The target was bacterial ferredoxin:thioredoxin reductase.

Target sequence: MNQVEKIFCPVCQVSFILREEKEAGKKITCPVCGAVLVLEKDNSSWLARRPDDLTPEEEIRARIENFARLRNYKFNELKEPLVEGLLKKYERYGDFYCPCKIDNIPENVCPCLETRQGSVERNGRCHCGLFWK

Starting minibinder sequence: NNYRERRIYRELRRKAYRIFAELARKGINISFFELYQILSEAYAKKAGIKKKDIYVLIIEAFEDALIELKEKDPEAYKKVMKYQ

Backbone model:
């Protein structure tokens, strides 16, 4: 009997099906936003949390690289300054808000909702120029 | 953190505010990304500083200028953000 169970991603707030074997403490990748997550068993449920053993830079770099891989997007020379902008938003406001958007709201946590909804496909790039077709 | 970067940031912030006021007045539809590219190219050439280093300062300057515009002229702010 295949065990199909949805996991809630605390970064993009979307639930996804995890097709690999579940183990407490295992790192997984959210297939929607690329976030690195850690599995935990809570009674009979599986939860995912953000990792506590990565620096902010390690966390955001892994996320954007995973997301680009999942979507077959590219980076260019703007990647490094935009990572610096993401880290500054994290330092100032407590999360990786898009450095090119003034509203620090959940929808603008990188990769932002607009980008997850296909802005790269429509426009050739995301708003800030981080992800390219 | 050095004095040179602070001077460049202040100049960029003032220029950003003037640009936003003009965009609002004229109703010009240009994205922040396009403005970032134009300014980063111009300042990298003029200042002899790497494009990536100027780009970071431009992003910061634009954010702070937009916060100021929202406070001082919310109607101009709405017009600027309409095209973003």
């Amino acid at each position: 009997m295949n065990q199909v169970e949805k996991i809630f991603c605390p970064v993009c707030q979307v639930s996804f099906i995890l097709r690999e074997e579940k183990e407490a403490g295992k790192k997984i990748t959210c297939p929607v936003c690329g976030a690195v997550l850690v599995l935990e068993k809570d009674n009979s449920s599986w939860l995912a949390r953000r990792p506590d053993d990565l620096t902010p830079e390690e966390e955001i770099r892994a996320r954007i690289e995973n997301f680009a891989r999942l979507r077959n997007y590219k980076f260019n020379e703007l990647k490094e300054p935009l990572v610096e902008g993401l880290l500054k938003k994290y330092e100032r406001y407590g999360d990786f808000y898009c450095p090119c958007k003034i509203d620090n709201i959940p929808e603008n946590v990188c990769p932002c909702l607009e980008t997850r909804q296909g802005s790269v496909e429509r426009n050739g790039r995301c708003h800030c120029g981080l992800f390219w077709k | 953190n050095n004095y040179r970067e602070r001077r460049i940031y202040r100049e960029l912030r003032r220029k950003a505010y003037r640009i936003f006021a003009e965009l609002a007045r004229k109703g010009i539809n240009i994205s922040f990304f396009e403005l970032y590219q134009i300014l980063s190219e111009a300042y990298a050439k003029k200042a002899g500083i790497k494009k990536k280093d100027i780009y970071v300062l431009i992003i910061e300057a634009f954010e702070d200028a937009l916060i100021e515009l929202k406070e001082k002229d919310p109607e101009a702010y709405k017009k600027v953000m309409k095209y973003q």

Every structure and outcome described here was computed, and none was measured in an experiment.

The first design modified the binder through V56F, in helix 3, and its predicted affinity for the target fell. Phenylalanine is much bulkier than valine, but neither version could be placed reliably on the target, so no contacts explained the drop. The starting design remained the running best.

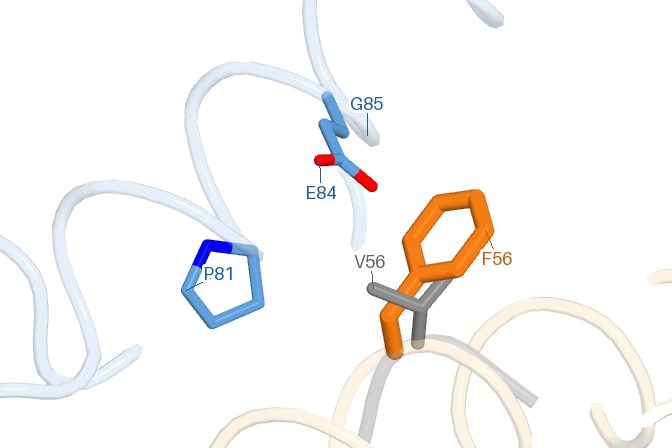
Binder mutation V56F, with the old side chain in gray, the new one in orange and target residues P81, E84 and G85 in blue. Only one of the repeated predictions is pictured each time, with dashes for its possible hydrogen bonds; the description keeps to bonds found in a majority of the models.

Next came F33D, in helix 2, and the result was a looser predicted binder than the running best. A large aromatic side chain became a small acidic one. Losing nonpolar surface may have mattered, though both binding arrangements were too uncertain to tell.

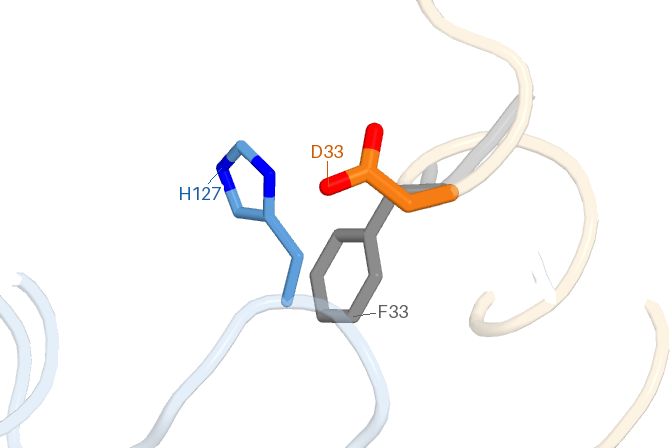
F33D with target residue H127, the old binder superimposed on the new pose.

The F33L variant was expected to bind the target more weakly than the running best. Again there were no dependable contacts to compare. Since leucine is also hydrophobic, the result suggested that the size or flat ring of phenylalanine mattered here, and F33 stayed.

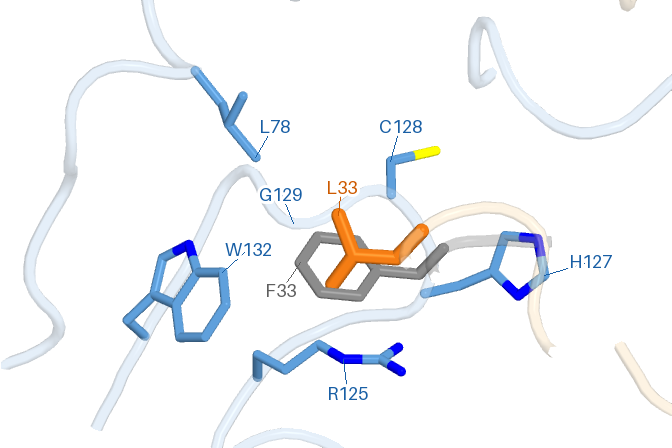
F33L with target residues L78, R125, H127, C128, G129 and W132.

The I59L variant, altered in helix 3, was predicted to gain affinity. The previously unplaced binder now had a credible position, with its L59 grazing target residues P81, L82, P99 and C100. Leucine branches farther from the backbone than isoleucine and favors helices more, either of which may have helped it settle against this nonpolar patch. This design became the running best.

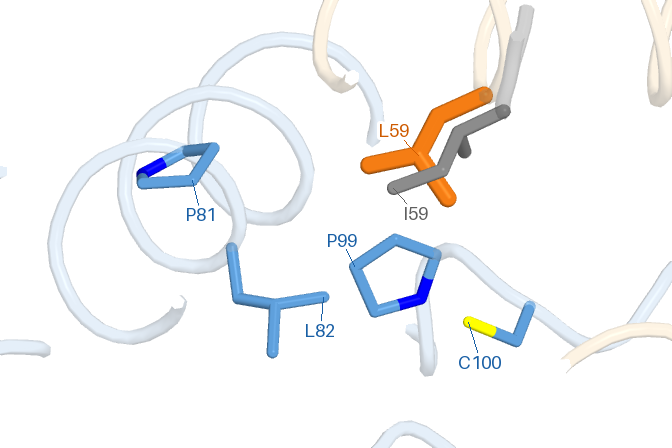
I59L with target residues P81, L82, P99 and C100.

When the binder was modified through I67K, in helix 3, its computed affinity fell. I67 had lightly brushed the target's Y93, whereas with lysine the binder no longer had a well-defined placement. A positive charge may have been unwelcome at this spot, and the mutation was dropped.

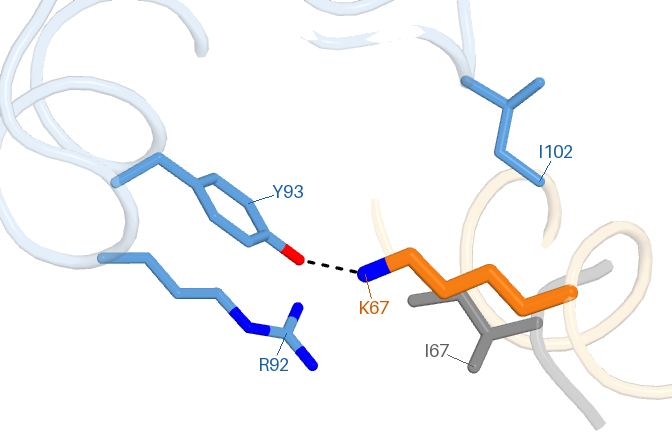
I67K with target residues R92, Y93 and I102.

The next design carried K52E, also in helix 3, and was modelled to bind about as tightly as the running best. Both lysine and glutamate rested against the target's P81. That contact probably relied on the carbon stretch of the side chain more than its charged tip. K52 was retained.

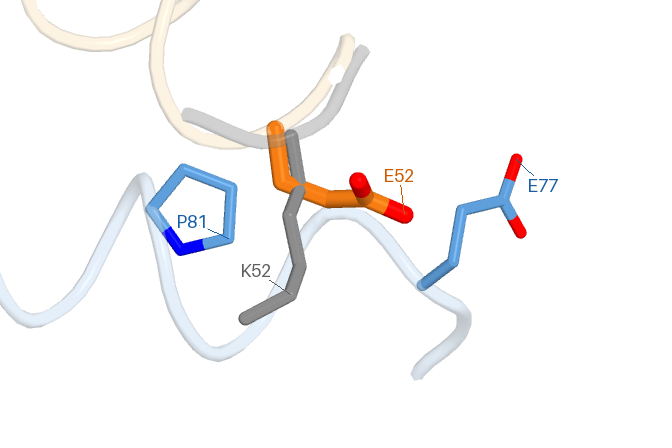
K52E with target residues E77 and P81.

The S31E variant, changed in a binder loop, was expected to bind more tightly than the running best. Serine had only skimmed the target's R125, while the longer, negatively charged glutamate formed a salt bridge with it. Elsewhere, binder Y55 gained a hydrogen bond to the backbone of target C128, and binder V56 came to lie against target K88. With several contacts changing, the salt bridge could not be singled out as the cause. S31E joined I59L in the running best.

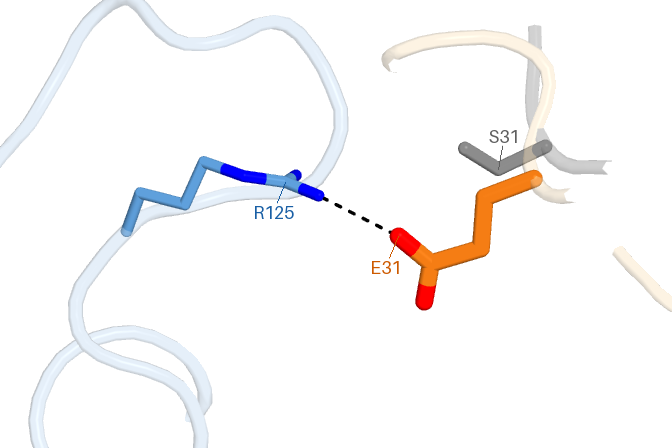
S31E with target residue R125.

The Y36R variant, altered in helix 2, was predicted to gain a great deal of affinity. Arginine lay against the target's C100, as tyrosine had, and the differences appeared elsewhere. Binder L59 now packed against target L82 and P99, while binder Y55 lost its contact with L82 and its hydrogen bond to the target's C128 backbone. Replacing a rigid ring with a flexible chain may have let the helices shift and seat L59 more snugly. Y36R was carried forward.

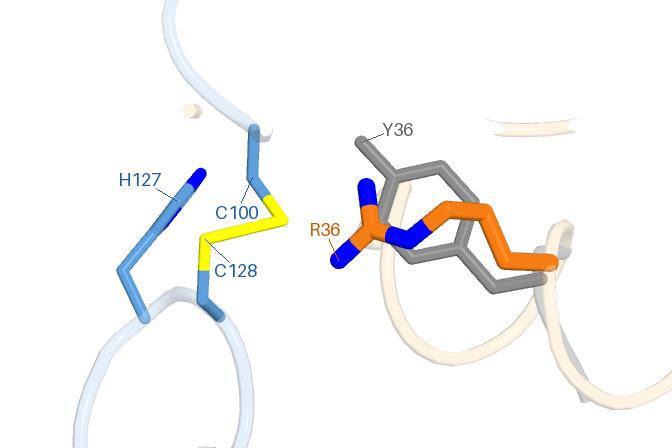
Y36R with target residues C100, H127 and C128.

The binder was then modified through D53E, in helix 3, and its predicted affinity held steady. Neither acid made lasting contact with the target, so the extra carbon presumably had little to act on. The running best was unchanged.

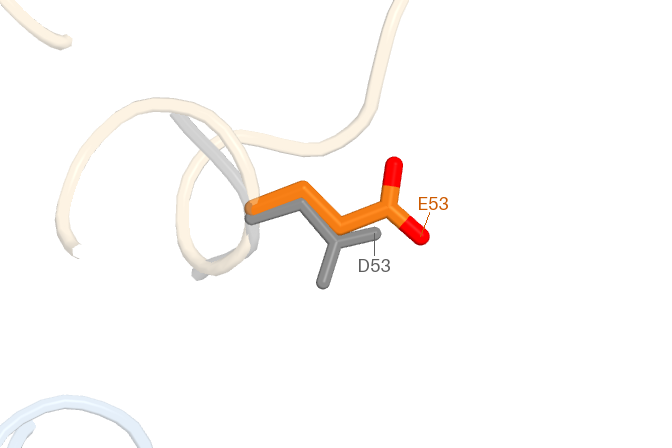
D53E, with no target residue near enough to be drawn.

K52E was evaluated again, now alongside S31E and Y36R, and the result was about as tight a predicted binder as the running best. Either side chain still leaned on target P81. Binder E60 stopped packing against target K88, at no evident net cost, and the mutation was not adopted.

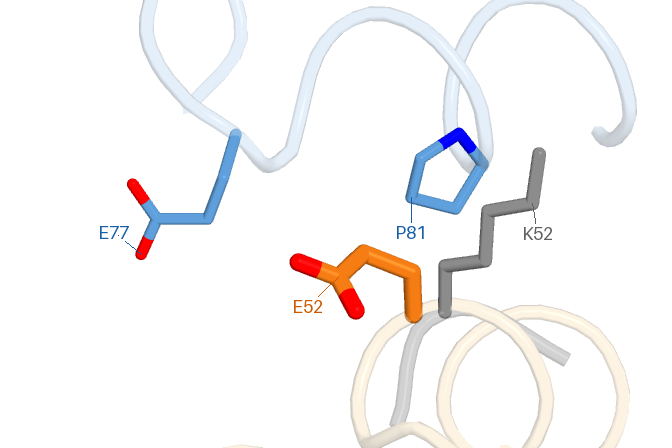
K52E in the later background, with target residues E77 and P81.

The E31Q variant was expected to bind about as tightly as the running best. Glutamine, similar to glutamate in shape but neutral, gave up the salt bridge to target R125 and made no persistent contact instead. The earlier benefit over serine therefore seemed not to require that bridge; a longer polar side chain may simply have suited the loop. E31 stayed.

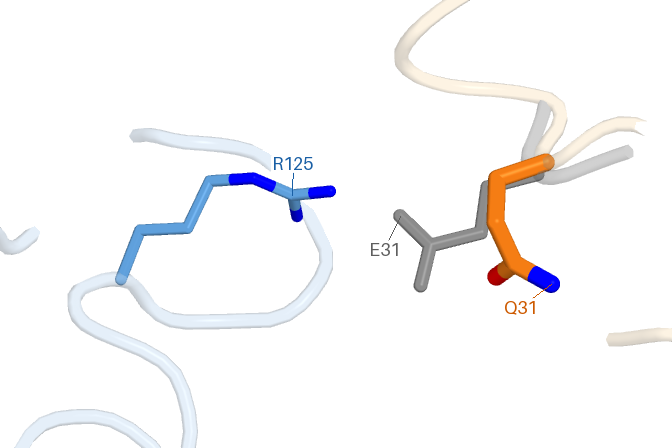
E31Q with target residue R125.

The E60Y variant, changed in helix 3, was predicted to keep the affinity of the running best. Glutamate had both packed against target K88 and paired with its charge. Tyrosine preserved only the packing, and binder V56 lost its own contact with K88. A ring lying along the lysine's carbon chain may have offset those losses. E60 was kept.

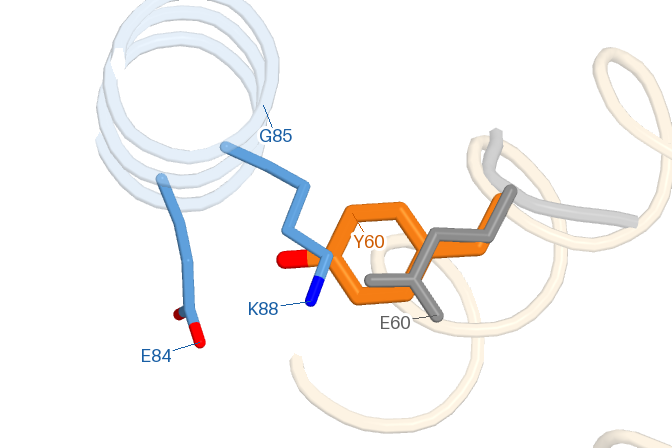
E60Y with target residues E84, G85 and K88.

With the binder modified through Q37N, in helix 2, computed affinity stayed level. Glutamine had only just reached the target's L78, and the shorter asparagine had no consistent partner. So marginal a contact apparently contributed little, and the running best stood.

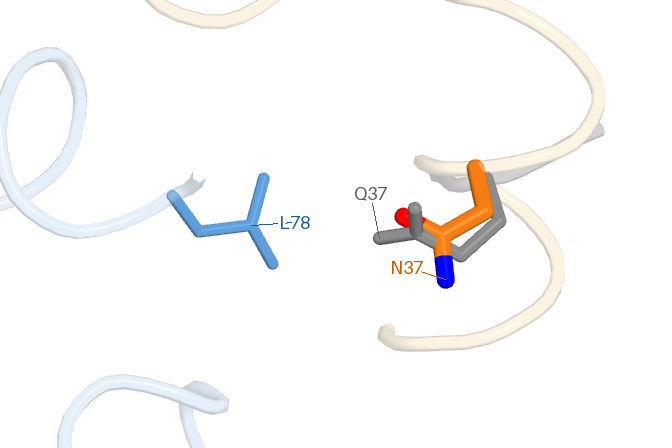
Q37N with target residue L78.

V56F was evaluated again in the current background, and it gave a looser predicted binder than the running best. Valine had nestled against target P81, E84 and K88, and phenylalanine kept those neighbors while adding G85. However, packing was lost between binder E60 and target K88, and between binder E63 and target Y93. The ring may have wedged helix 3 away from the target, gaining a local contact at the expense of others farther along. V56 remained.

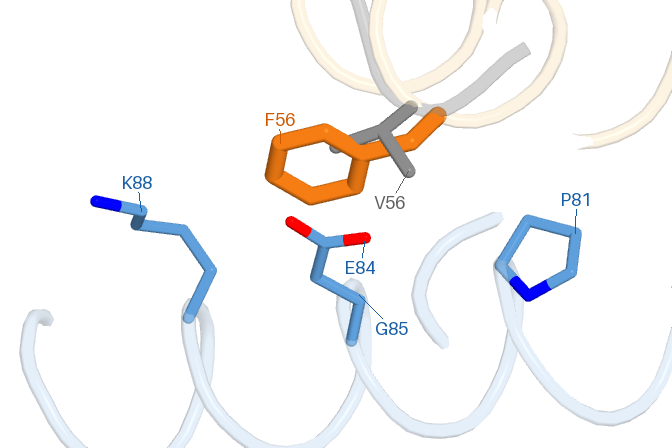
V56F with target residues P81, E84, G85 and K88.

The I67W variant was expected to bind roughly as tightly as the running best. In this background isoleucine sat against the target's I102, and tryptophan did the same. Taken with the earlier lysine result, this suggested a position that preferred a hydrophobic side chain but gained nothing from extra bulk. I67 was retained.

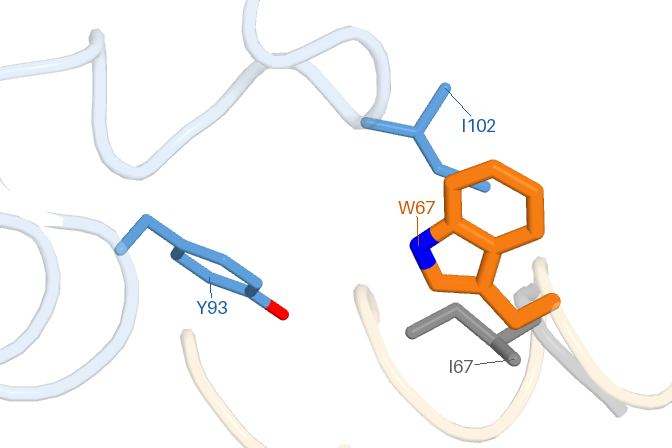
I67W with target residues Y93 and I102.

The E31W variant was predicted to lose affinity. The salt bridge to target R125 disappeared, and tryptophan found no stable contact. Glutamine had lost the same bridge without penalty, so the likelier explanation was that a bulky aromatic group suited this loop poorly. The mutation was discarded.

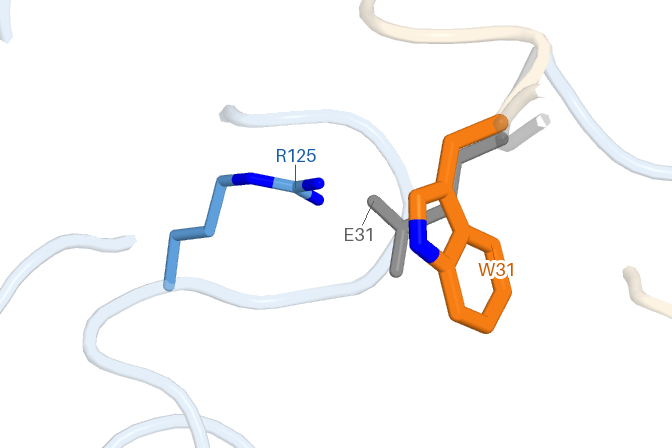
E31W with target residue R125.

The best design overall combined S31E, Y36R and I59L. It had a confidently modelled interface and was predicted to bind far better than the starting design.

Final sequence: NNYRERRIYRELRRKAYRIFAELARKGINIEFFELRQILSEAYAKKAGIKKKDIYVLILEAFEDALIELKEKDPEAYKKVMKYQ

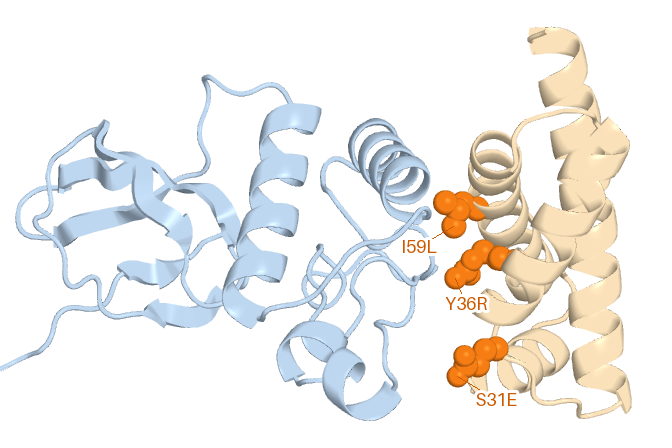
The final complex, with the target in pale blue, the binder in pale orange and the side chains changed by S31E, Y36R and I59L as orange spheres.

Against this target, the predictions favored a closely fitted nonpolar center. On binder helix 3, that meant leucine at 59 against target L82 and P99, and a compact valine at 56 against target P81, E84 and K88, with binder Y55 covering target L78 and P81. On helix 2, they favored phenylalanine at 33, which in the final design met target L78, R125, C128, G129 and W132, and arginine over tyrosine at 36, beside target C100. Position 67 suited a hydrophobic residue, which joined binder Y77 against target I102.

Acidic binder residues complemented the target's surrounding positive charges: E31 paired with R125, E60 with K88, E63 with K89 and R92, and D64 with R92. E63 also hydrogen-bonded to target Y93. The bridges from 31 and 60 were each dispensable, and position 31 did equally well with glutamate or glutamine. Binder Y55, E63, D64 and Y77 were never mutated, so their importance rested on contacts alone, while positions 52, 53 and 37 tolerated the changes tried. What the predictions disfavored was aromatic bulk at 31 or 56, lysine at 67, and trading the ring at 33 for a smaller side chain.